# A nanobody against the strands and loops of YabP

The site considered here, on sporulation protein YabP from a Bacillota bacterium, mixes hydrophobic side chains with charged ones and exposed backbone. Covering it displaces water from all three, and a binder must repay that cost with contacts of its own. All structures and binding outcomes below come from computation, and none from measurement.

Target sequence: MAESKIPGTEHKLVLLNQEQMDLSGISRVESFNPEEILLETSLGLLTIKGEGLDMHNLNLERGVVEIAGLVTEIRYSERTAGKRSILEKIFR

Starting nanobody: QVQLQESGGGLVQAGGSLRLSCAASGNTDDIDSMGWYRQAPGKEREFVAAIFDGGNTSYADSVKGRFTISRDNAKNTVYLQMNSLKPEDTAVYYCASLNTDYWGQGTQVTVSS

Modelled complex:
């Protein structure tokens, strides 16, 4: 029934009312608890902080994740190439 | 290395209950969060339930209120209590470590109408 449409490694984040988040381009769930979710994307690590966070759908084959709960912070950070990032933090 | 072994699957009539178990063995020091996934023939594997360090749990909408995940840390075992089973719950159920790539071999659950 459903058509498979694969646009490649596109990453999208849609947040509705700070309470519903739809994500694409997710390759791995690195960690998950109700206050913090750490996801691996093709663009780097994505940290989501909040209250009462919950994953309702997790389709790793399509890279789709649906999160409910109050979202208070969304932060992207560099992956393993963050060696230069460590030096930058030391200098500021 | 870690081995995950599921048990408790079987054939049950609609409305019935089953309890699945997932025993972890080997070097389990880094296993923090455990979950259950399922895959019906011809369908994608889908998330069912998870239990995290500290005892927090999360459920897919389709099983919320019917399934309960729990953990016995002394036995390194995670359970899935499945109540009010429906034919749509028919699938191979997999135990997995959520922050690593360890997966069990799966256990078949078949719900007849």
């Amino acid at each position: 029934m459903a058509e498979s449409k694969i646009p490649g490694t596109e990453h999208k984040l849609v947040l509705l009312n700070q309470e519903q988040m739809d994500l694409s381009g997710i390759s791995r769930v690195e960690s998950f608890n109700p206050e913090e979710i750490l996801l691996e994307t093709s663009l780097g690590l994505l940290t989501i902080k909040g209250e009462g966070l919950d994953m309702h759908n997790l389709n790793l084959e399509r890279g789709v994740v649906e999160i409910a709960g109050l979202v208070t912070e969304i932060r992207y950070s560099e992956r393993t190439a963050g060696k230069r990032s460590i030096l930058e933090k030391i200098f500021r | 290395q870690v081995q995950l072994q599921e048990s408790g699957g079987g054939l049950v009539q609609a409305g019935g209950s089953l309890r699945l178990s997932c025993a972890a063995s080997g070097n389990t020091d880094d296993i923090d969060s455990m979950g259950w996934y399922r895959q019906a023939p011809g369908k994608e594997r889908e998330f069912v339930a998870a239990i995290f360090d500290g005892g927090n749990t999360s459920y897919a909408d389709s099983v919320k209120g019917r399934f309960t995940i729990s953990r016995d840390n002394a036995k390194n075992t995670v359970y899935l209590q499945m109540n009010s089973l429906k034919p749509e719950d028919t699938a191979v159920y997999y135990c997995a470590s959520l922050n690593t790539d360890y997966w069990g071999q799966g256990t078949q659950v078949t719900v007849s109408s």

Numbering is sequential along each chain rather than by an antibody scheme, and residues belong to the binder unless marked as YabP's. Each variant is built on, and compared with, the best design so far.

## CDR2 and the neighbouring loops

In the starting design, framework Tyr37 and Phe47 rest against YabP Leu58. The first variant, p.Phe52Tyr/p.Asn56Thr, changes CDR2 residues that meet YabP Phe32 and Pro34, respectively. It is predicted to be damaging. No reliable pose emerges, and neither mutation can be blamed alone.

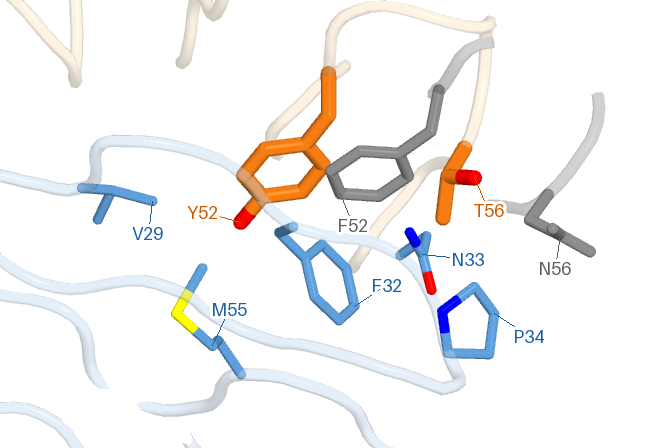
The p.Phe52Tyr/p.Asn56Thr site, with old side chains gray, new ones orange, and YabP residues including Phe32 and Pro34 blue. The close-ups each come from a single predicted structure, whose polar contacts are dashed; the description keeps to bonds found in a majority of the models.

Ser58 hydrogen-bonds to YabP Asp54 and the backbone of YabP Met55. Its mutation p.Ser58Tyr is predicted to be damaging. The pose is uncertain, but the ring may be too large for this position.

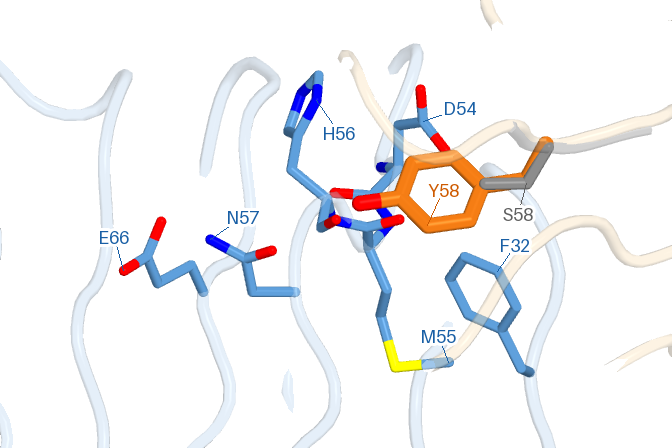
p.Ser58Tyr overlaid on the earlier pose, beside YabP Asp54 and Met55.

In p.Phe52Gly/p.Asn99Ile, the ring facing YabP Phe32 is removed and a CDR3 residue grazing YabP Val29 and Glu30 is replaced. The predicted effect is damaging. Lost aromatic packing is a plausible cause, though no dependable pose supports it.

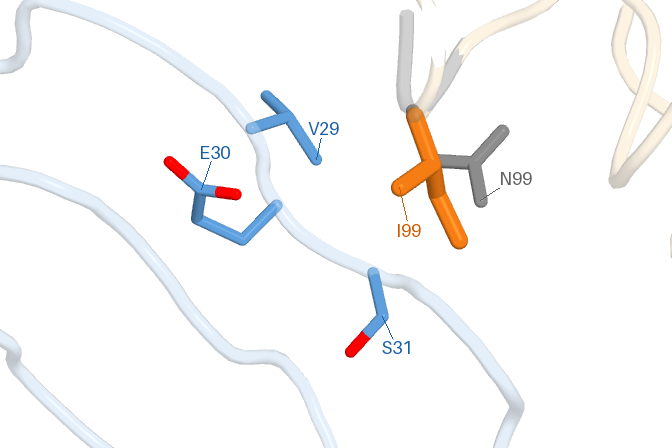
p.Asn99Ile overlaid on the earlier pose, near YabP Val29 and Glu30.

The variant p.Phe52Thr/p.Ser58Ile/p.Tyr59His alters the same ring, the hydrogen-bonding serine and a tyrosine skimming YabP Asp54 to His56. It too is predicted to be damaging. With the binder's placement unresolved, contacts offer no explanation.

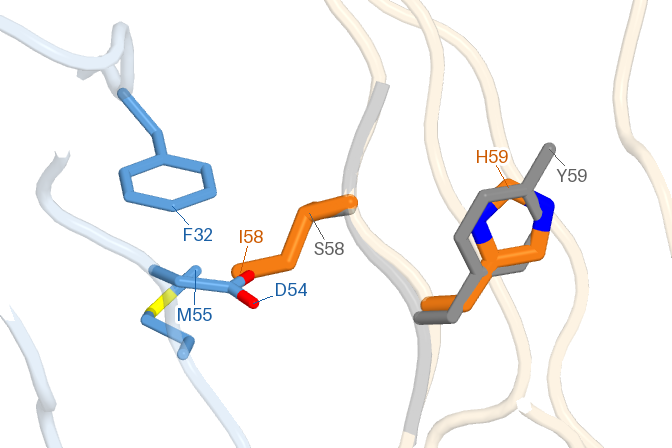
p.Ser58Ile/p.Tyr59His overlaid on the earlier pose, with YabP Phe32, Asp54 and Met55.

In CDR1, p.Ser33Phe replaces a serine that only brushes YabP Phe32. It is predicted to be strongly advantageous and is carried forward. Phe33 lies against YabP Val29 and Glu30, Asn99 hydrogen-bonds to the YabP Val29 backbone, and Trp103 meets YabP Glu61, while Asn56 leaves YabP Pro34. The larger side chain probably helps seat the binder along this strand.

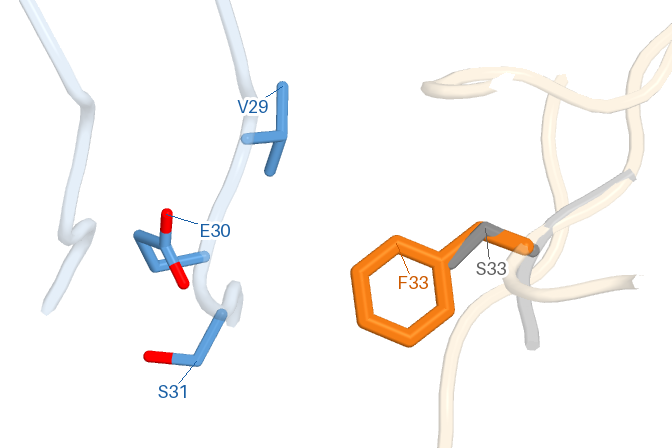
p.Ser33Phe beside YabP Val29 and Glu30, with the old binder overlaid on the new pose.

## Around YabP Phe32, Asp54 and Met55

Next, p.Thr57Asp/p.Ser58Trp/p.Leu98Asn changes a threonine grazing YabP Phe32 and Asp54, the serine against YabP Asp54 and Met55, and a leucine on YabP Leu58. The combination is predicted to be severely damaging. No pose is trustworthy; crowding, repulsion from YabP Asp54 and lost hydrophobic contact could each contribute.

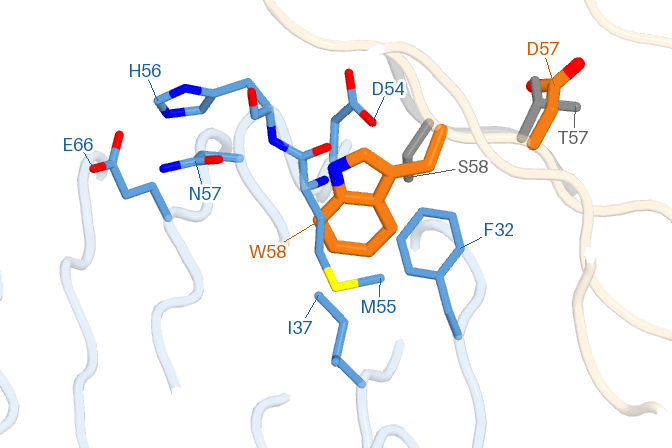
p.Thr57Asp/p.Ser58Trp overlaid on the earlier pose, near YabP Phe32, Asp54 and Met55.

The variant p.Ile31Leu/p.Asn56Arg/p.Ser58Phe replaces that serine again, along with Ile31, which has no steady contact, and Asn56, which engages YabP Phe32 and Asn33. A strongly damaging effect is predicted. The geometry is uncertain, but bulk at binder position 58 is a recurring suspect.

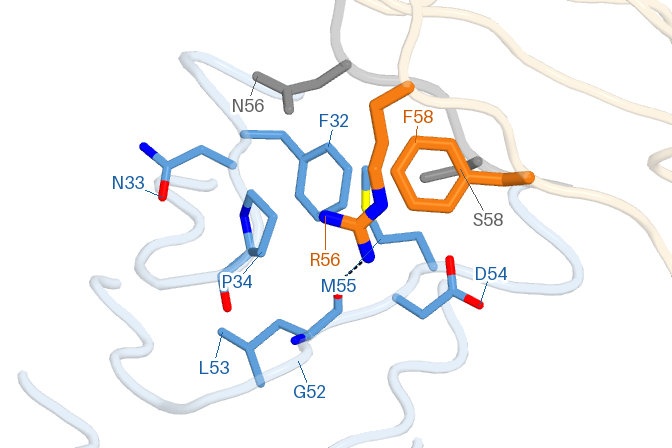
p.Asn56Arg/p.Ser58Phe among YabP Phe32, Asn33, Asp54 and Met55.

With p.Ala50Ile/p.Phe52Ile/p.Tyr59Lys, two marginal contacts change together with the ring nestled among YabP Val29, Phe32 and Met55. This is predicted to be highly damaging. Ile50 reaches YabP Leu58 and contacts appear at YabP Lys89 and Phe91, but Ile52 retains only YabP Phe32, a loss that may outweigh the gains.

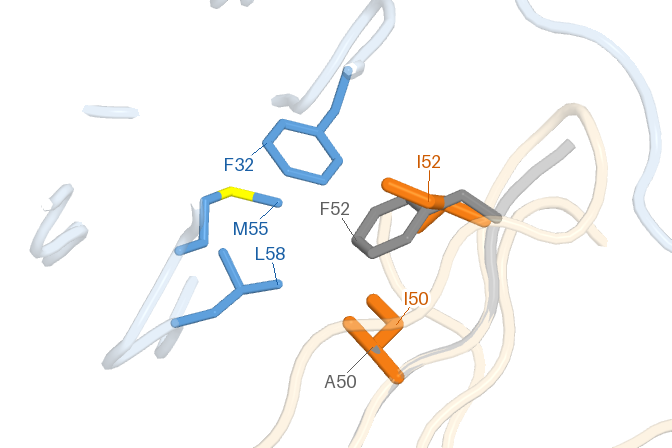
p.Ala50Ile/p.Phe52Ile in the new pose, with YabP Phe32, Met55 and Leu58.

The pair p.Ser58Ala/p.Tyr59Arg removes the hydroxyl bonded to YabP Asp54 and the lightly engaged tyrosine beside it. Predicted to be advantageous, it becomes the best design so far. Ala58 fits against YabP Phe32 and Met55, and Arg59 takes over from Lys64 in a salt bridge to YabP Asp54. Compact packing and charge pairing may both help, although their contributions are not separated.

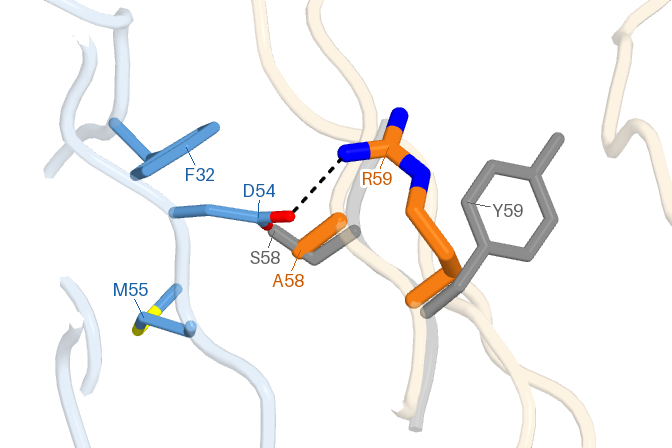
p.Ser58Ala/p.Tyr59Arg beside YabP Phe32, Asp54 and Met55.

## CDR1 and the surrounding binding surface

In p.Asp32Glu/p.Leu98Pro/p.Asp101His, the outgoing residues respectively pair with YabP Arg28, touch YabP Leu58 and sit near the like-charged YabP Glu61. The variant is predicted to be advantageous, and all three mutations are kept. Glu32 preserves the salt bridge despite lying near YabP Glu30, Pro98 meets YabP Leu60, and His101 has no steady partner. The pose shifts, bringing Ala24 and Thr28 onto YabP Phe91 and the Asp29 backbone to YabP Lys89, in the target's C-terminal loop. Relieved repulsion or these added contacts could explain the gain.

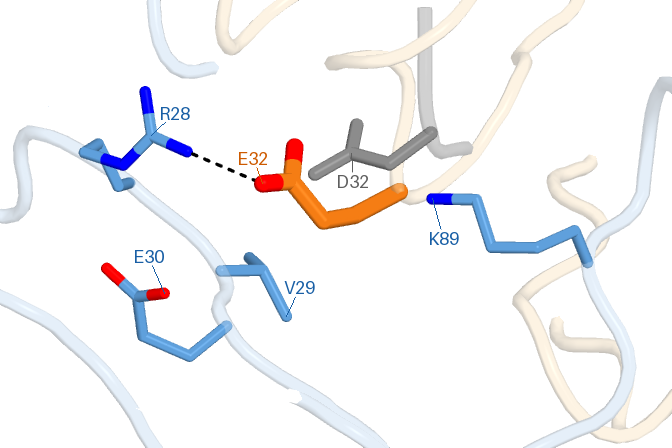
p.Asp32Glu in the new pose, near YabP Arg28, Glu30 and Lys89.

The variant p.Thr28Ser/p.Phe52Trp trims the threonine on YabP Phe91 and enlarges the ring contacting YabP Val29, Phe32, Met55 and Leu58. It is predicted to be tolerated, with no clear gain, and is not retained. Some C-terminal loop contacts disappear, but Trp52 keeps the same partners, suggesting that another large aromatic can serve here.

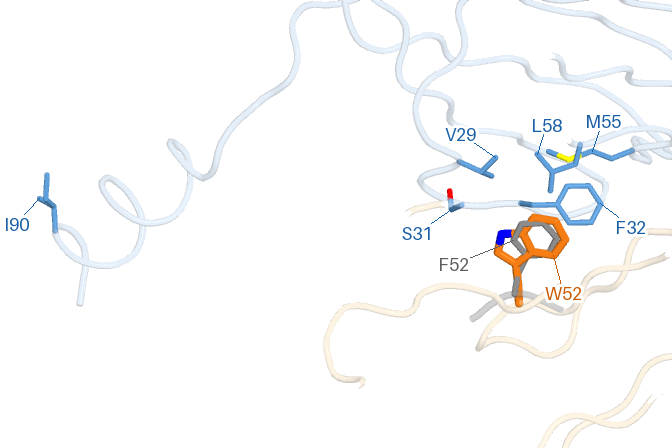
p.Phe52Trp among YabP Val29, Phe32, Met55 and Leu58.

Both positions change again in p.Thr28Val/p.Met34Tyr/p.Phe52Leu, together with a methionine lying on YabP Ile90 and Phe91. Here the prediction is strongly damaging. In a shifted pose, Val28 and Tyr34 lack steady contacts and Leu52 touches only YabP Phe32. Like isoleucine, leucine seems unable to span the hydrophobic patch.

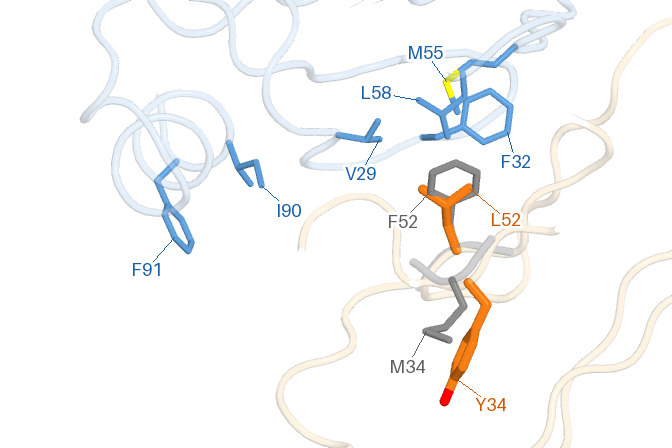
p.Met34Tyr/p.Phe52Leu with YabP Phe32, Met55, Ile90 and Phe91.

The pair p.Asp53Ser/p.Ala58Phe replaces an aspartate salt-bridged to YabP Lys89 and the alanine against YabP Met55. It is predicted to be severely damaging. No convincing pose results, though both a lost charge pair and crowding at binder position 58 are plausible causes.

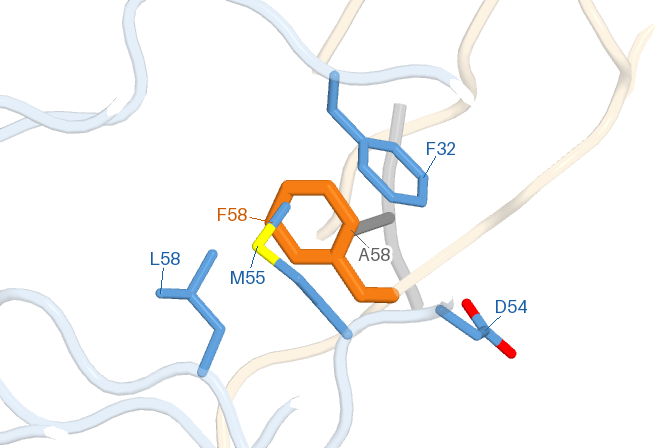
p.Ala58Phe beside YabP Phe32, Asp54 and Met55.

## Along YabP Arg28 and Val29

The variant p.Glu32Lys/p.Phe33Asn reverses the charge facing YabP Arg28 and removes the ring on YabP Val29, Leu58 and Leu60. Its predicted effect is highly damaging. The binder shifts, Lys32 has no stable partner, and Asn33 moves to YabP Phe32, Asp54 and Met55. Repulsion from YabP Arg28 may drive the rearrangement.

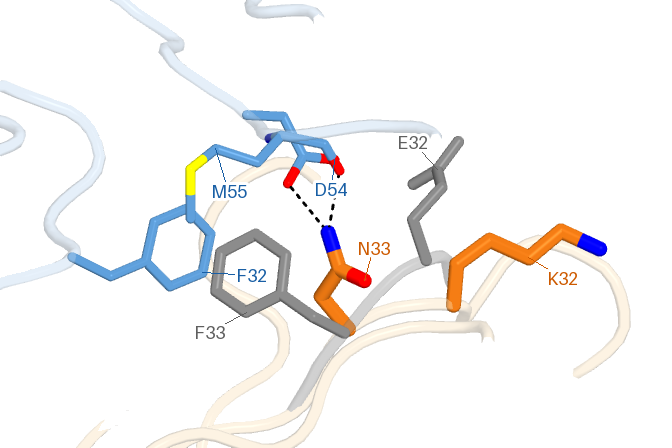
p.Glu32Lys/p.Phe33Asn in the new pose, with YabP Phe32, Asp54 and Met55.

Alone, p.Phe33Asn removes the same ring while leaving Glu32 in place. It is predicted to be tolerated, roughly matching the best design so far without replacing it. The pose shifts and Asn33 hydrogen-bonds to the YabP Val29 backbone, perhaps compensating for lost packing. The comparison implicates p.Glu32Lys in the preceding loss.

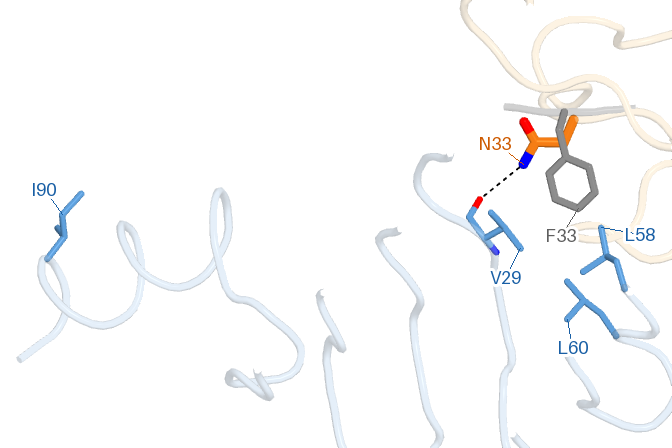
p.Phe33Asn near YabP Val29, Leu58 and Leu60.

In p.Thr57Tyr/p.Asn99Val, the peripheral threonine changes alongside an asparagine that hydrogen-bonds to YabP Arg28 and Val29. The pair is predicted to be strongly damaging. No pose is reliable; valine's lack of a polar side chain may matter, but so may tyrosine's bulk.

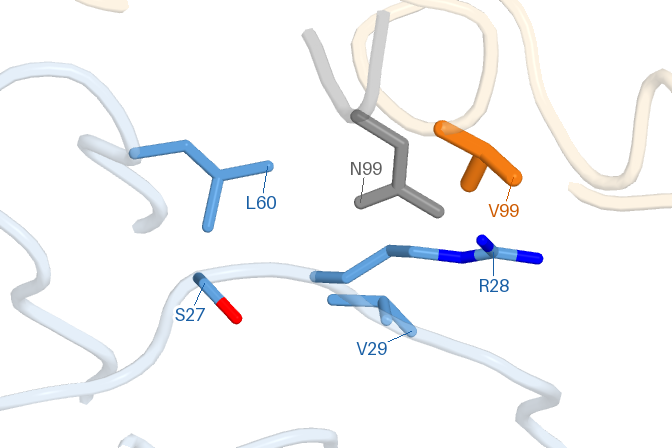
p.Asn99Val beside YabP Ser27, Arg28 and Val29.

The variant p.Thr28Ser/p.Phe33Tyr/p.Asn56Pro alters the threonine on YabP Phe91, the ring on YabP Val29, Leu58 and Leu60, and the asparagine on YabP Phe32 and Asn33. A damaging effect is predicted. Pro56 keeps those partners, but Tyr33 misses YabP Leu60 and CDR1 loses C-terminal loop contacts. Tolerated variants shed similar contacts, so the explanation is incomplete.

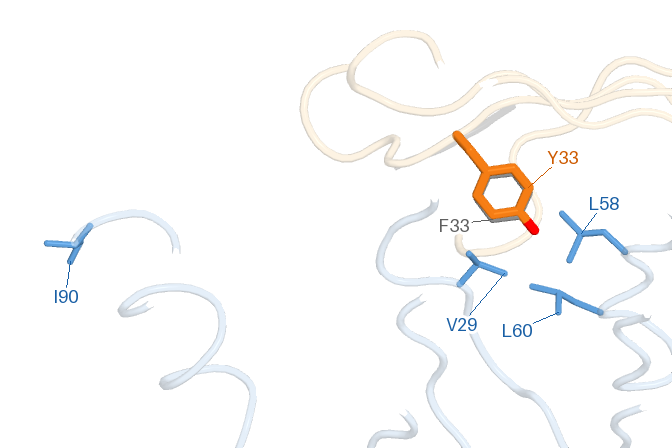
p.Phe33Tyr with YabP Val29, Leu58 and Leu60.

With p.Ile31Leu/p.Glu32Asp/p.Arg59Tyr, the isoleucine on YabP Ile90 and Phe91 changes, as do the partners of YabP Arg28 and Asp54. The variant is predicted to be tolerated, essentially neutral, and is not kept. Leu31 disengages and Tyr59 makes little contact, but Asp32 still pairs with YabP Arg28 and Lys64 recovers YabP Asp54. Preserving both charge pairs probably cushions the change.

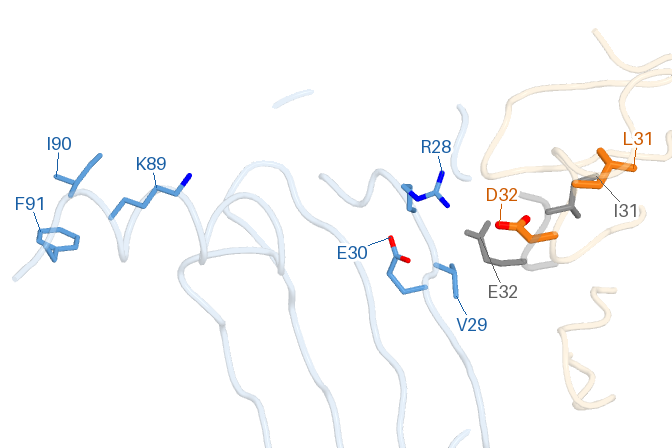
p.Ile31Leu/p.Glu32Asp near YabP Arg28, Ile90 and Phe91.

## The assembled interface

The best design overall carries p.Asp32Glu/p.Ser33Phe/p.Ser58Ala/p.Tyr59Arg/p.Leu98Pro/p.Asp101His. Together these mutations are predicted to be strongly advantageous over the start, and the interface is modelled with confidence.

Final sequence: QVQLQESGGGLVQAGGSLRLSCAASGNTDDIEFMGWYRQAPGKEREFVAAIFDGGNTARADSVKGRFTISRDNAKNTVYLQMNSLKPEDTAVYYCASPNTHYWGQGTQVTVSS

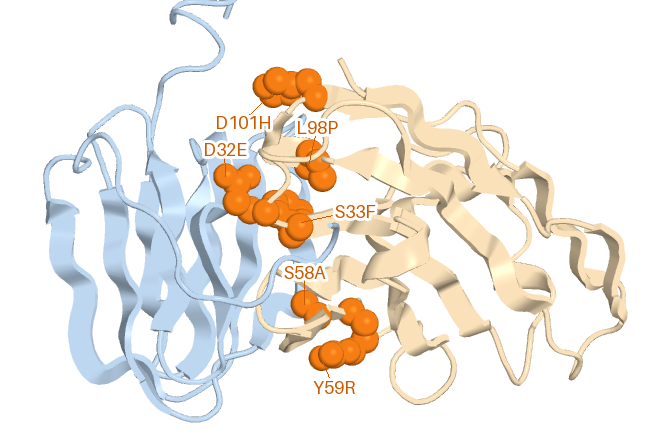
The final complex, with YabP pale blue, the binder pale orange and side chains that differ from the start as orange spheres.

The predictions favor a large aromatic, phenylalanine or tryptophan, at binder position 52 to cover YabP Val29, Phe32, Met55 and Leu58, with a small residue at binder position 58 beside it. Binder position 33 does best engaging YabP Val29, through phenylalanine packing or, in the later background, an asparagine hydrogen bond. Around this core, they favor an acid at binder position 32 for YabP Arg28 and a base, Arg59 or Lys64, for YabP Asp54.

Asn99 along the strand, and Met34 and Asp53 against the C-terminal loop, appear worth keeping, although each is changed only in combination. The loop contacts of Thr28 and Ile31 seem more dispensable. The predictions argue against bulk at binder position 58, lysine at binder position 32 and, on evidence from combined mutations alone, tyrosine or a small or aliphatic residue at binder position 52.